# Fitting a nanobody to a YodL-like protein

The site on this YodL-like protein from Bacillales posed a mixed chemical problem. Aromatic and aliphatic side chains lay among acidic and basic ones, so a binder had to cover greasy surface while accommodating nearby charges. A script chose replacements in a nanobody (VHH), and each trial was compared with the current lead, the best design up to that point. All structures and outcomes here were predicted, with no affinity measurements behind them.

Target sequence: MLKELTLPMLKQKDYDVTIFQTPEFRQKKGYKQVYRLPIKGASHEECLDHAFRSFNVPDRMPADFSGRFLSTGDIVFIDEGRRGQFYYQLKPGGWAQVNRVHIR

Starting nanobody: EVQLVESGGRLVRTGGSLRLSCAASGLTFSYAQMSWFRQAPGKEREVVADILGRGGSTWHADFVKGRFTISRDNAKNTVYLQMNSLKPEDTAVYYCARLDPDSPSAEWHWGQGTQVTVSS

Predicted complex (target, then binder):
């Protein structure tokens, strides 16, 4: 395992993040964009951890956020422009990358 | 340190009812999404029900909808699963699980489980 040797702790960047939620918890379709913000991280994993922490505690949430606590079924979109568009759904056991059609 | 302790699992007859409890400690319980999972022998663990922190929105899997109800008592740091109209197919170890805002979002915290056995 090379995990400690490959940790990208040397550089942080602002990821362009959008949060999608369905109107009701755990709806299968009808996702809506509920918030967009920059989130710092050295990787997608770290960015997703920061997003989860920021949107699950009232004191950490943006004051103008009106969505529900980030929870299972919700999707975090990370836009890296030319490097790609990445959708992650929160599932039991962690985040899973999903196709953009899941937000229809 | 997070500790989740399930209780209330036992042998019951088909059509019976049972209430499971999960006591949580060492956390900010009121913000945490809490979930019940189950695992039957030889099968993968599957989600049964979720309850969100703050606001208390709930979700139930289709195979238990109308029969099971998840709830929480934040004053007691306890989540419950009321199980009605039990079937032999509900026989499993039931696990309480927690999605904690102060832990990495990719990691769930699990209890040790409580056995529910439904006889015909």
């Amino acid at each position: 395992m090379l995990k400690e040797l490959t940790l990208p702790m040397l550089k942080q960047k602002d990821y362009d993040v959008t949060i999608f939620q369905t109107p009701e918890f755990r709806q299968k379709k009808g996702y809506k964009q509920v918030y967009r913000l920059p989130i710092k991280g050295a990787s997608h994993e770290e960015c997703l951890d920061h997003a989860f922490r920021s949107f699950n505690v009232p004191d950490r949430m943006p004051a103008d956020f009106s969505g529900r606590f980030l929870s299972t079924g919700d999707i975090v979109f990370i836009d890296e422009g030319r490097r790609g568009q990445f959708y992650y759904q929160l599932k039991p056991g962690g985040w899973a990358q999903v196709n953009r059609v899941h937000i229809r | 340190e997070v500790q989740l302790v399930e209780s209330g699992g036992r042998l019951v007859r088909t059509g019976g009812s049972l209430r499971l409890s999960c006591a949580a400690s060492g956390l900010t319980f009121s913000y945490a999404q809490m979930s019940w999972f189950r695992q039957a022998p030889g099968k993968e663990r599957e989600v049964v029900a979720d309850i969100l922190g703050r606001g208390g929105s709930t979700w139930h899997a289709d195979f238990v909808k109308g029969r099971f109800t998840i709830s929480r008592d934040n004053a007691k740091n306890t989540v419950y699963l009321q199980m009605n109209s039990l079937k032999p197919e509900d026989t499993a170890v039931y696990y309480c699980a927690r999605l904690d805002p102060d832990s990495p979002s990719a990691e769930w915290h699990w209890g040790q489980g409580t056995q529910v056995t439904v006889s015909s």

Numbering is sequential along each chain and follows no antibody scheme. All replacements were in the binder.

## Trial 1: W59Y + D100H

W59Y + D100H came out level with the starting design in the prediction and was not kept. In CDR2, tyrosine lay against target F25 and R26 as tryptophan had, suggesting that either ring could serve. In CDR3, histidine only grazed target F52, like the aspartate before it. The backbone hydrogen bond between binder S105 and target D49 disappeared without evident net cost.

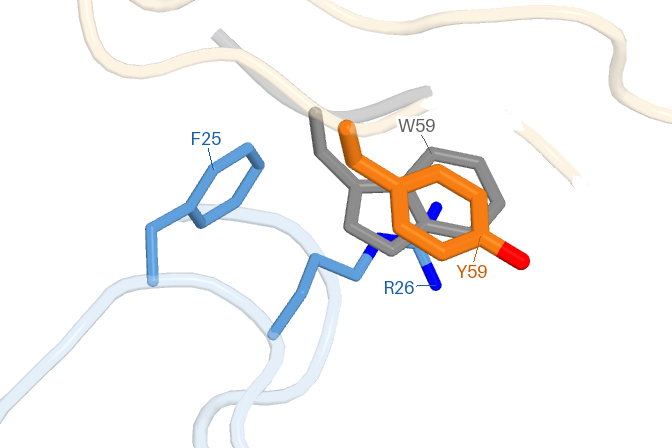
W59Y beside target F25 and R26, with the old side chain gray, the new one orange and target residues blue. Throughout, dashed lines are the polar contacts of just the one model drawn; the discussion ignores those that don't recur across predictions.

## Trial 2: T58S

T58S was computed to be neutral, leaving the current lead unchanged. This CDR2 position brushed target F25 with either side chain, so threonine's extra methyl group probably contributed little.

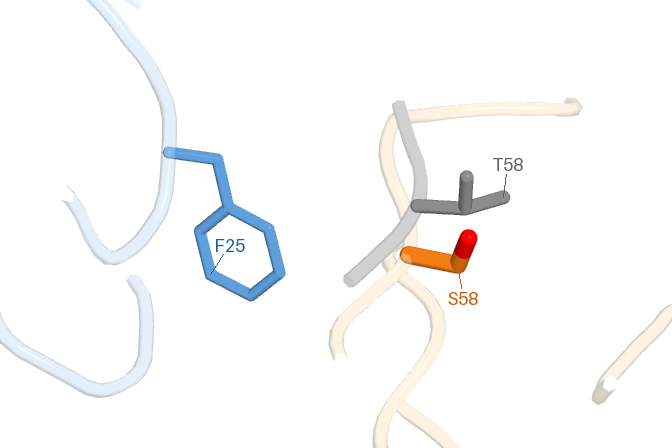
T58S beside target F25.

## Trial 3: L52M + P104Y

L52M + P104Y underperformed in silico and was dropped. CDR2 L52 had rested on target F25 and S71, while CDR3 P104 had skimmed target D49 and R53. The variant could not be placed reliably. Losing either leucine's branched shape or proline's backbone restraint might have been responsible.

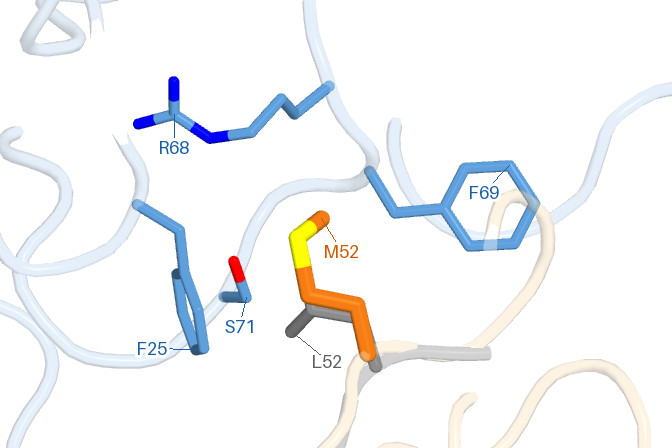
L52M among target F25, R68, F69 and S71.

## Trial 4: L99S

L99S made no appreciable difference to the prediction, and leucine stayed. It had reached from CDR3 to target F52 and L90, whereas serine made only glancing contact with F52. Binder S57 also lost its packing against target F25. The contacts did not explain why these losses were tolerated.

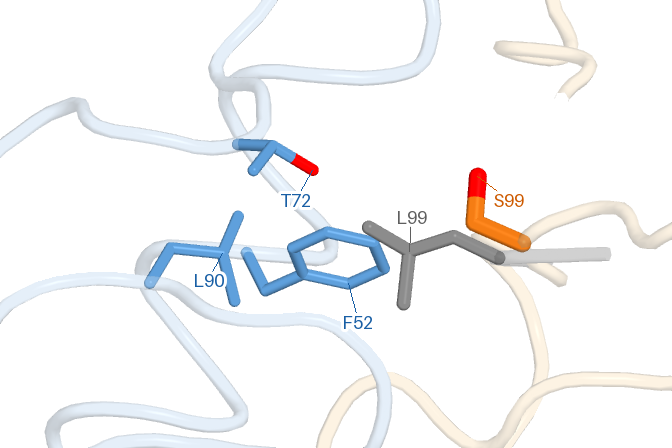
L99S near target F52, T72 and L90.

## Trial 5: G53S + L99Q

G53S + L99Q came out behind in the prediction and was discarded. CDR2 G53 had made no consistent target contact, and the variant yielded no trustworthy complex. Since binder position 99 had tolerated serine, lost leucine packing alone seemed an insufficient explanation. The loop may have needed glycine's backbone freedom, or the longer polar glutamine may have fitted poorly beside target F52.

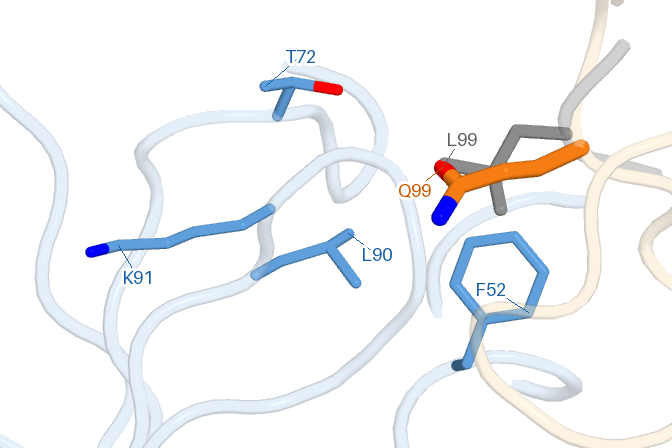
L99Q near target F52, T72, L90 and K91.

## Trial 6: D50Y + T58Y

D50Y + T58Y was computed to be unfavorable and was set aside. In CDR2, D50 had contacted target F25 and formed a salt bridge with target R26, while T58 had been peripheral. The new arrangement was uncertain. Tyrosine could not supply the lost negative charge, a plausible cause, although the added bulk at either position may also have mattered.

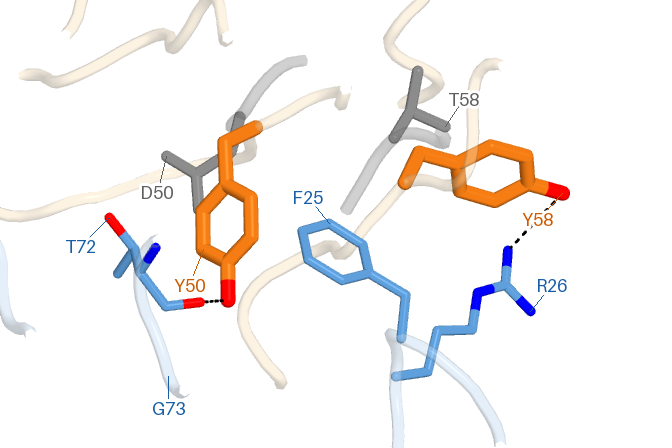
D50Y + T58Y with target F25, R26, T72 and G73.

## Trial 7: Y31V

With Y31V, the binder underperformed in silico, so tyrosine remained. Its ring had extended from CDR1 onto target P58 and F69. No dependable binding geometry emerged for valine, whose short, branched side chain probably could not cover the same surface.

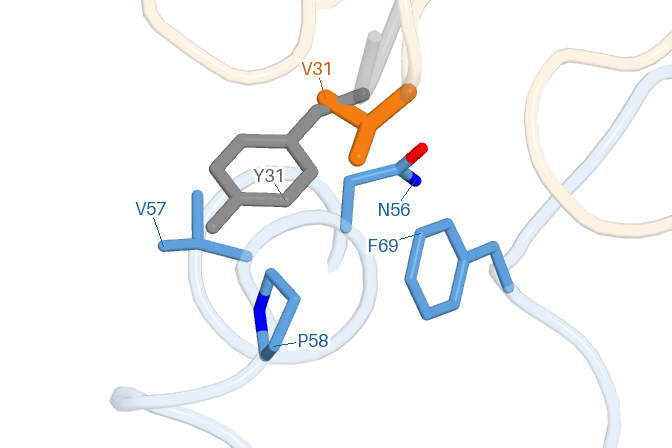
Y31V near target N56, V57, P58 and F69.

## Trial 8: P101L

P101L fell behind the current lead in the prediction and was not retained. The CDR3 proline had nestled against target N56 and V57. Leucine's contacts could not be assigned with confidence, but it may have been too bulky or left the loop too flexible.

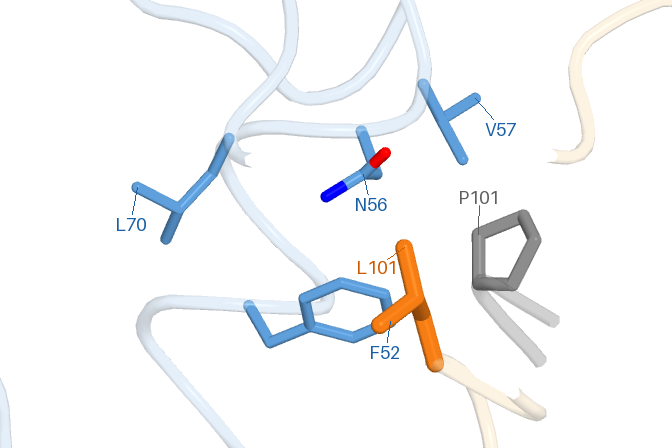
P101L, with the variant laid onto the earlier design's pose, near target F52, N56, V57 and L70.

## Trial 9: F29Y

F29Y came out ahead in the prediction and became the current lead. Phenylalanine at this CDR1 position had made no persistent target contact, while tyrosine, longer by a hydroxyl, just reached target V57. Meanwhile, binder L99 lost its packing with target L90, as did binder W108 with target G93. So faint a new contact did not readily explain the gain.

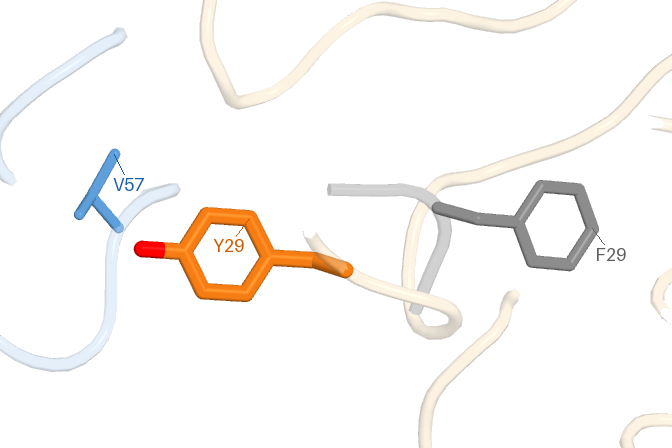
F29Y beside target V57.

## Trial 10: R54L + A106F

R54L + A106F underperformed the current lead in silico and was dropped. Leucine in CDR2 preserved arginine's packing against target F69. In CDR3, alanine had sat against target F52, whereas phenylalanine met target G94 and W95. The larger ring may have shifted the loop unfavorably, though neither replacement was tested alone.

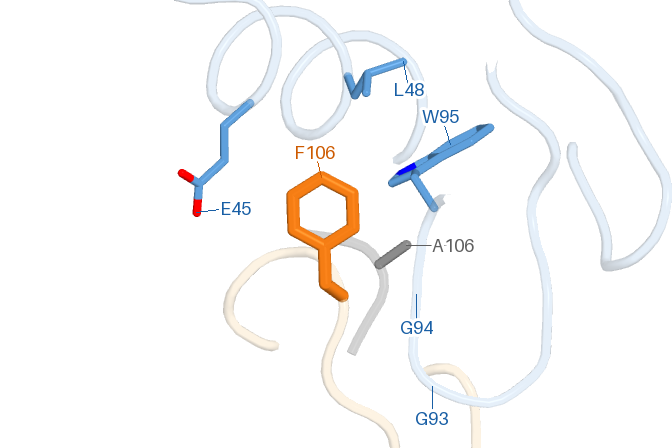
A106F, with the old binder laid onto the new pose, near target E45, L48, G93, G94 and W95.

## Trial 11: R54G

R54G was computed to be favorable and joined F29Y in the current lead. Glycine gave up most of the contact with target F69, while binder V47 gained packing against target R26. Removing the long, charged side chain may have let CDR2 settle more comfortably.

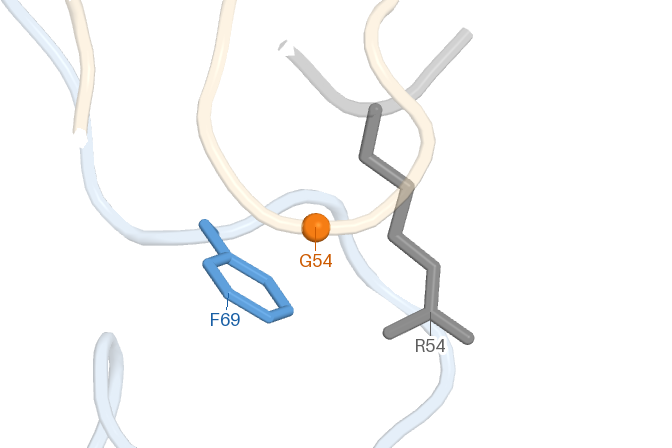
R54G beside target F69.

## Trial 12: Y29F + Q33E

Y29F + Q33E came out far behind in the prediction and was discarded. Binder Y29 had by now settled against target V57, and phenylalanine lost that contact. Also in CDR1, glutamate kept glutamine's hydrogen bonds to target T72 and added packing there.

Elsewhere, binder V47 and W108 lost packing with target R26 and T72, respectively, and binder S105 lost its backbone hydrogen bond to target D49. Binder D102 gained a backbone hydrogen bond to target R53, and binder A106 met target F52. Reversing the favorable F29Y probably contributed, but the paired replacements left the size of the drop unexplained.

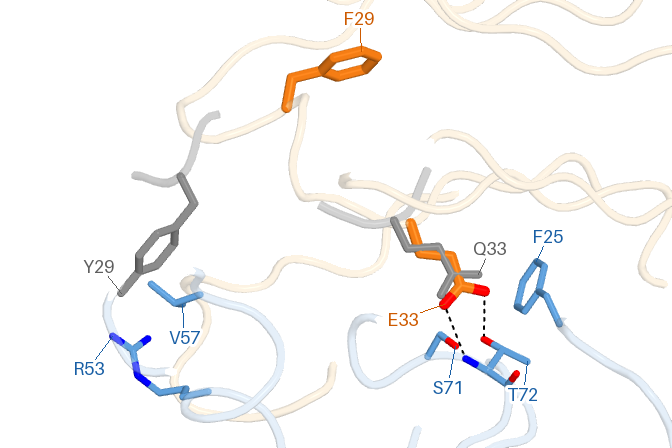
Y29F + Q33E with target F25, R53, V57, S71 and T72.

## Trial 13: D102G + S103L

The prediction put D102G + S103L behind, and the current lead stood. In CDR3, position 102 grazed target R53 before and after, while position 103 traded a light touch on target D49 for another on R53. Binder A106 lost its packing against target W95, suggesting that these peripheral residues helped shape the loop.

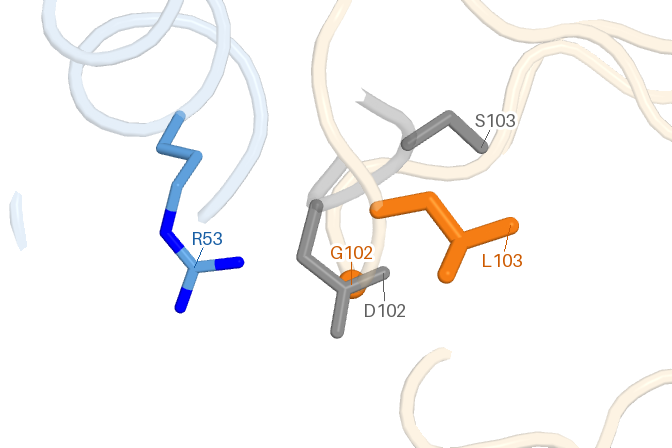
D102G + S103L beside target R53.

## Trial 14: Q33E + S105N

Q33E + S105N outperformed the current lead in silico, and both replacements were carried forward. In CDR3, asparagine preserved serine's hydrogen bond to target E45 and the backbone hydrogen bond to target D49, while adding packing against E45. Binder E33 again fitted more closely against target T72 with its hydrogen bonds intact.

Binder D50 gained packing with target R26 as binder V47 lost it, and binder W108 no longer leaned on target T72. Snugger polar contacts may have explained the gain, though neither replacement could be credited alone. The result did show that E33 could be accommodated in a design that retained Y29.

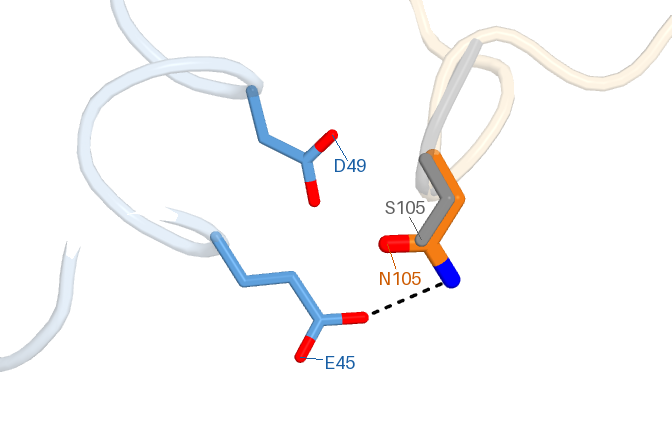
S105N beside target E45 and D49.

## Trial 15: Y31F

Y31F performed about as well as the current lead in silico and was not adopted. Phenylalanine covered target P58 and F69 just as tyrosine had. Together with the valine result, this suggested that the ring mattered here and the hydroxyl was dispensable.

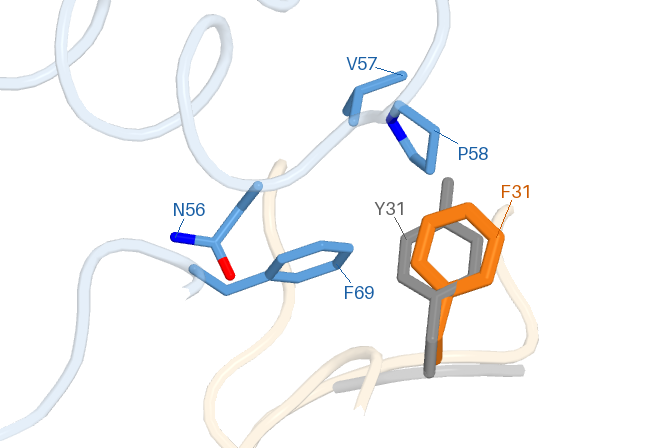
Y31F near target N56, V57, P58 and F69.

## Trial 16: Y29R

Y29R was computed to be unfavorable, so tyrosine stayed. Arginine still lay against target V57 but brought its positive charge close to target R60. That repulsion may have outweighed gains elsewhere: binder D102 formed a salt bridge with target R60 and a backbone hydrogen bond to target R53, and binder A106 contacted target F52.

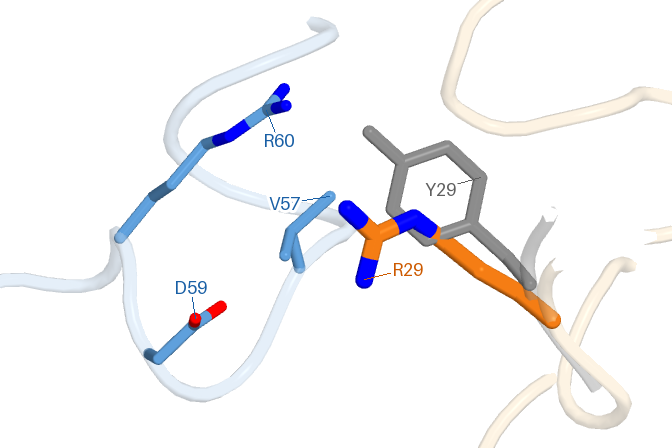
Y29R near target V57, D59 and R60.

## The final design

The best design came from trial 14 and carried F29Y + Q33E + R54G + S105N. It came out far ahead of the starting nanobody in the prediction, with a confidently modelled interface.

Final sequence: EVQLVESGGRLVRTGGSLRLSCAASGLTYSYAEMSWFRQAPGKEREVVADILGGGGSTWHADFVKGRFTISRDNAKNTVYLQMNSLKPEDTAVYYCARLDPDSPNAEWHWGQGTQVTVSS

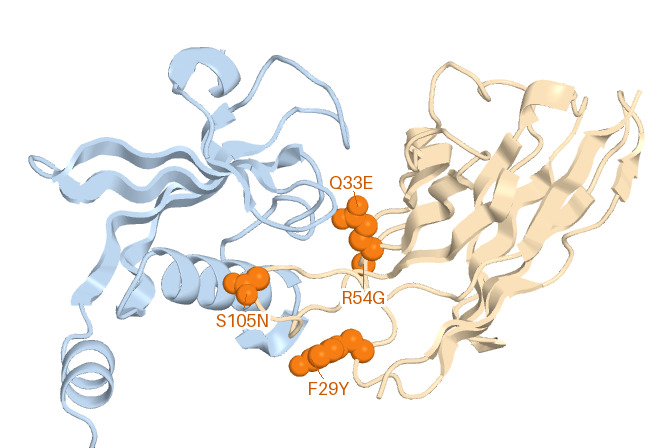
The final complex, with the target pale blue, the binder pale orange and side chains that differ from the start as orange spheres.

## What this target wants from a binder

In CDR1, the predictions favored tyrosine at 29 against target V57 and an aromatic ring at 31 over target P58 and F69. They also favored close-fitting hydrogen-bonding side chains, with binder E33 at target T72 and binder N105 at target E45 and D49, a benefit seen only for the pair.

Around target F25 and R26, the preferred CDR2 combined acidic D50, hydrophobic L52, small S57 and an aromatic residue at 59, with glycine at 54 nearer target F69. Binder P101 met target N56, and binder L99 met target F52, although serine was tolerated at 99. Binder F37 and W108 covered target P92 but were never varied.

The predictions disfavored arginine at binder position 29 near target R60, valine at 31 and leucine at 101. Removing the binder's D50 charge, enlarging A106, or altering L52, G53 or the stretch from 102 to 104 also looked risky, though that evidence came only from paired replacements.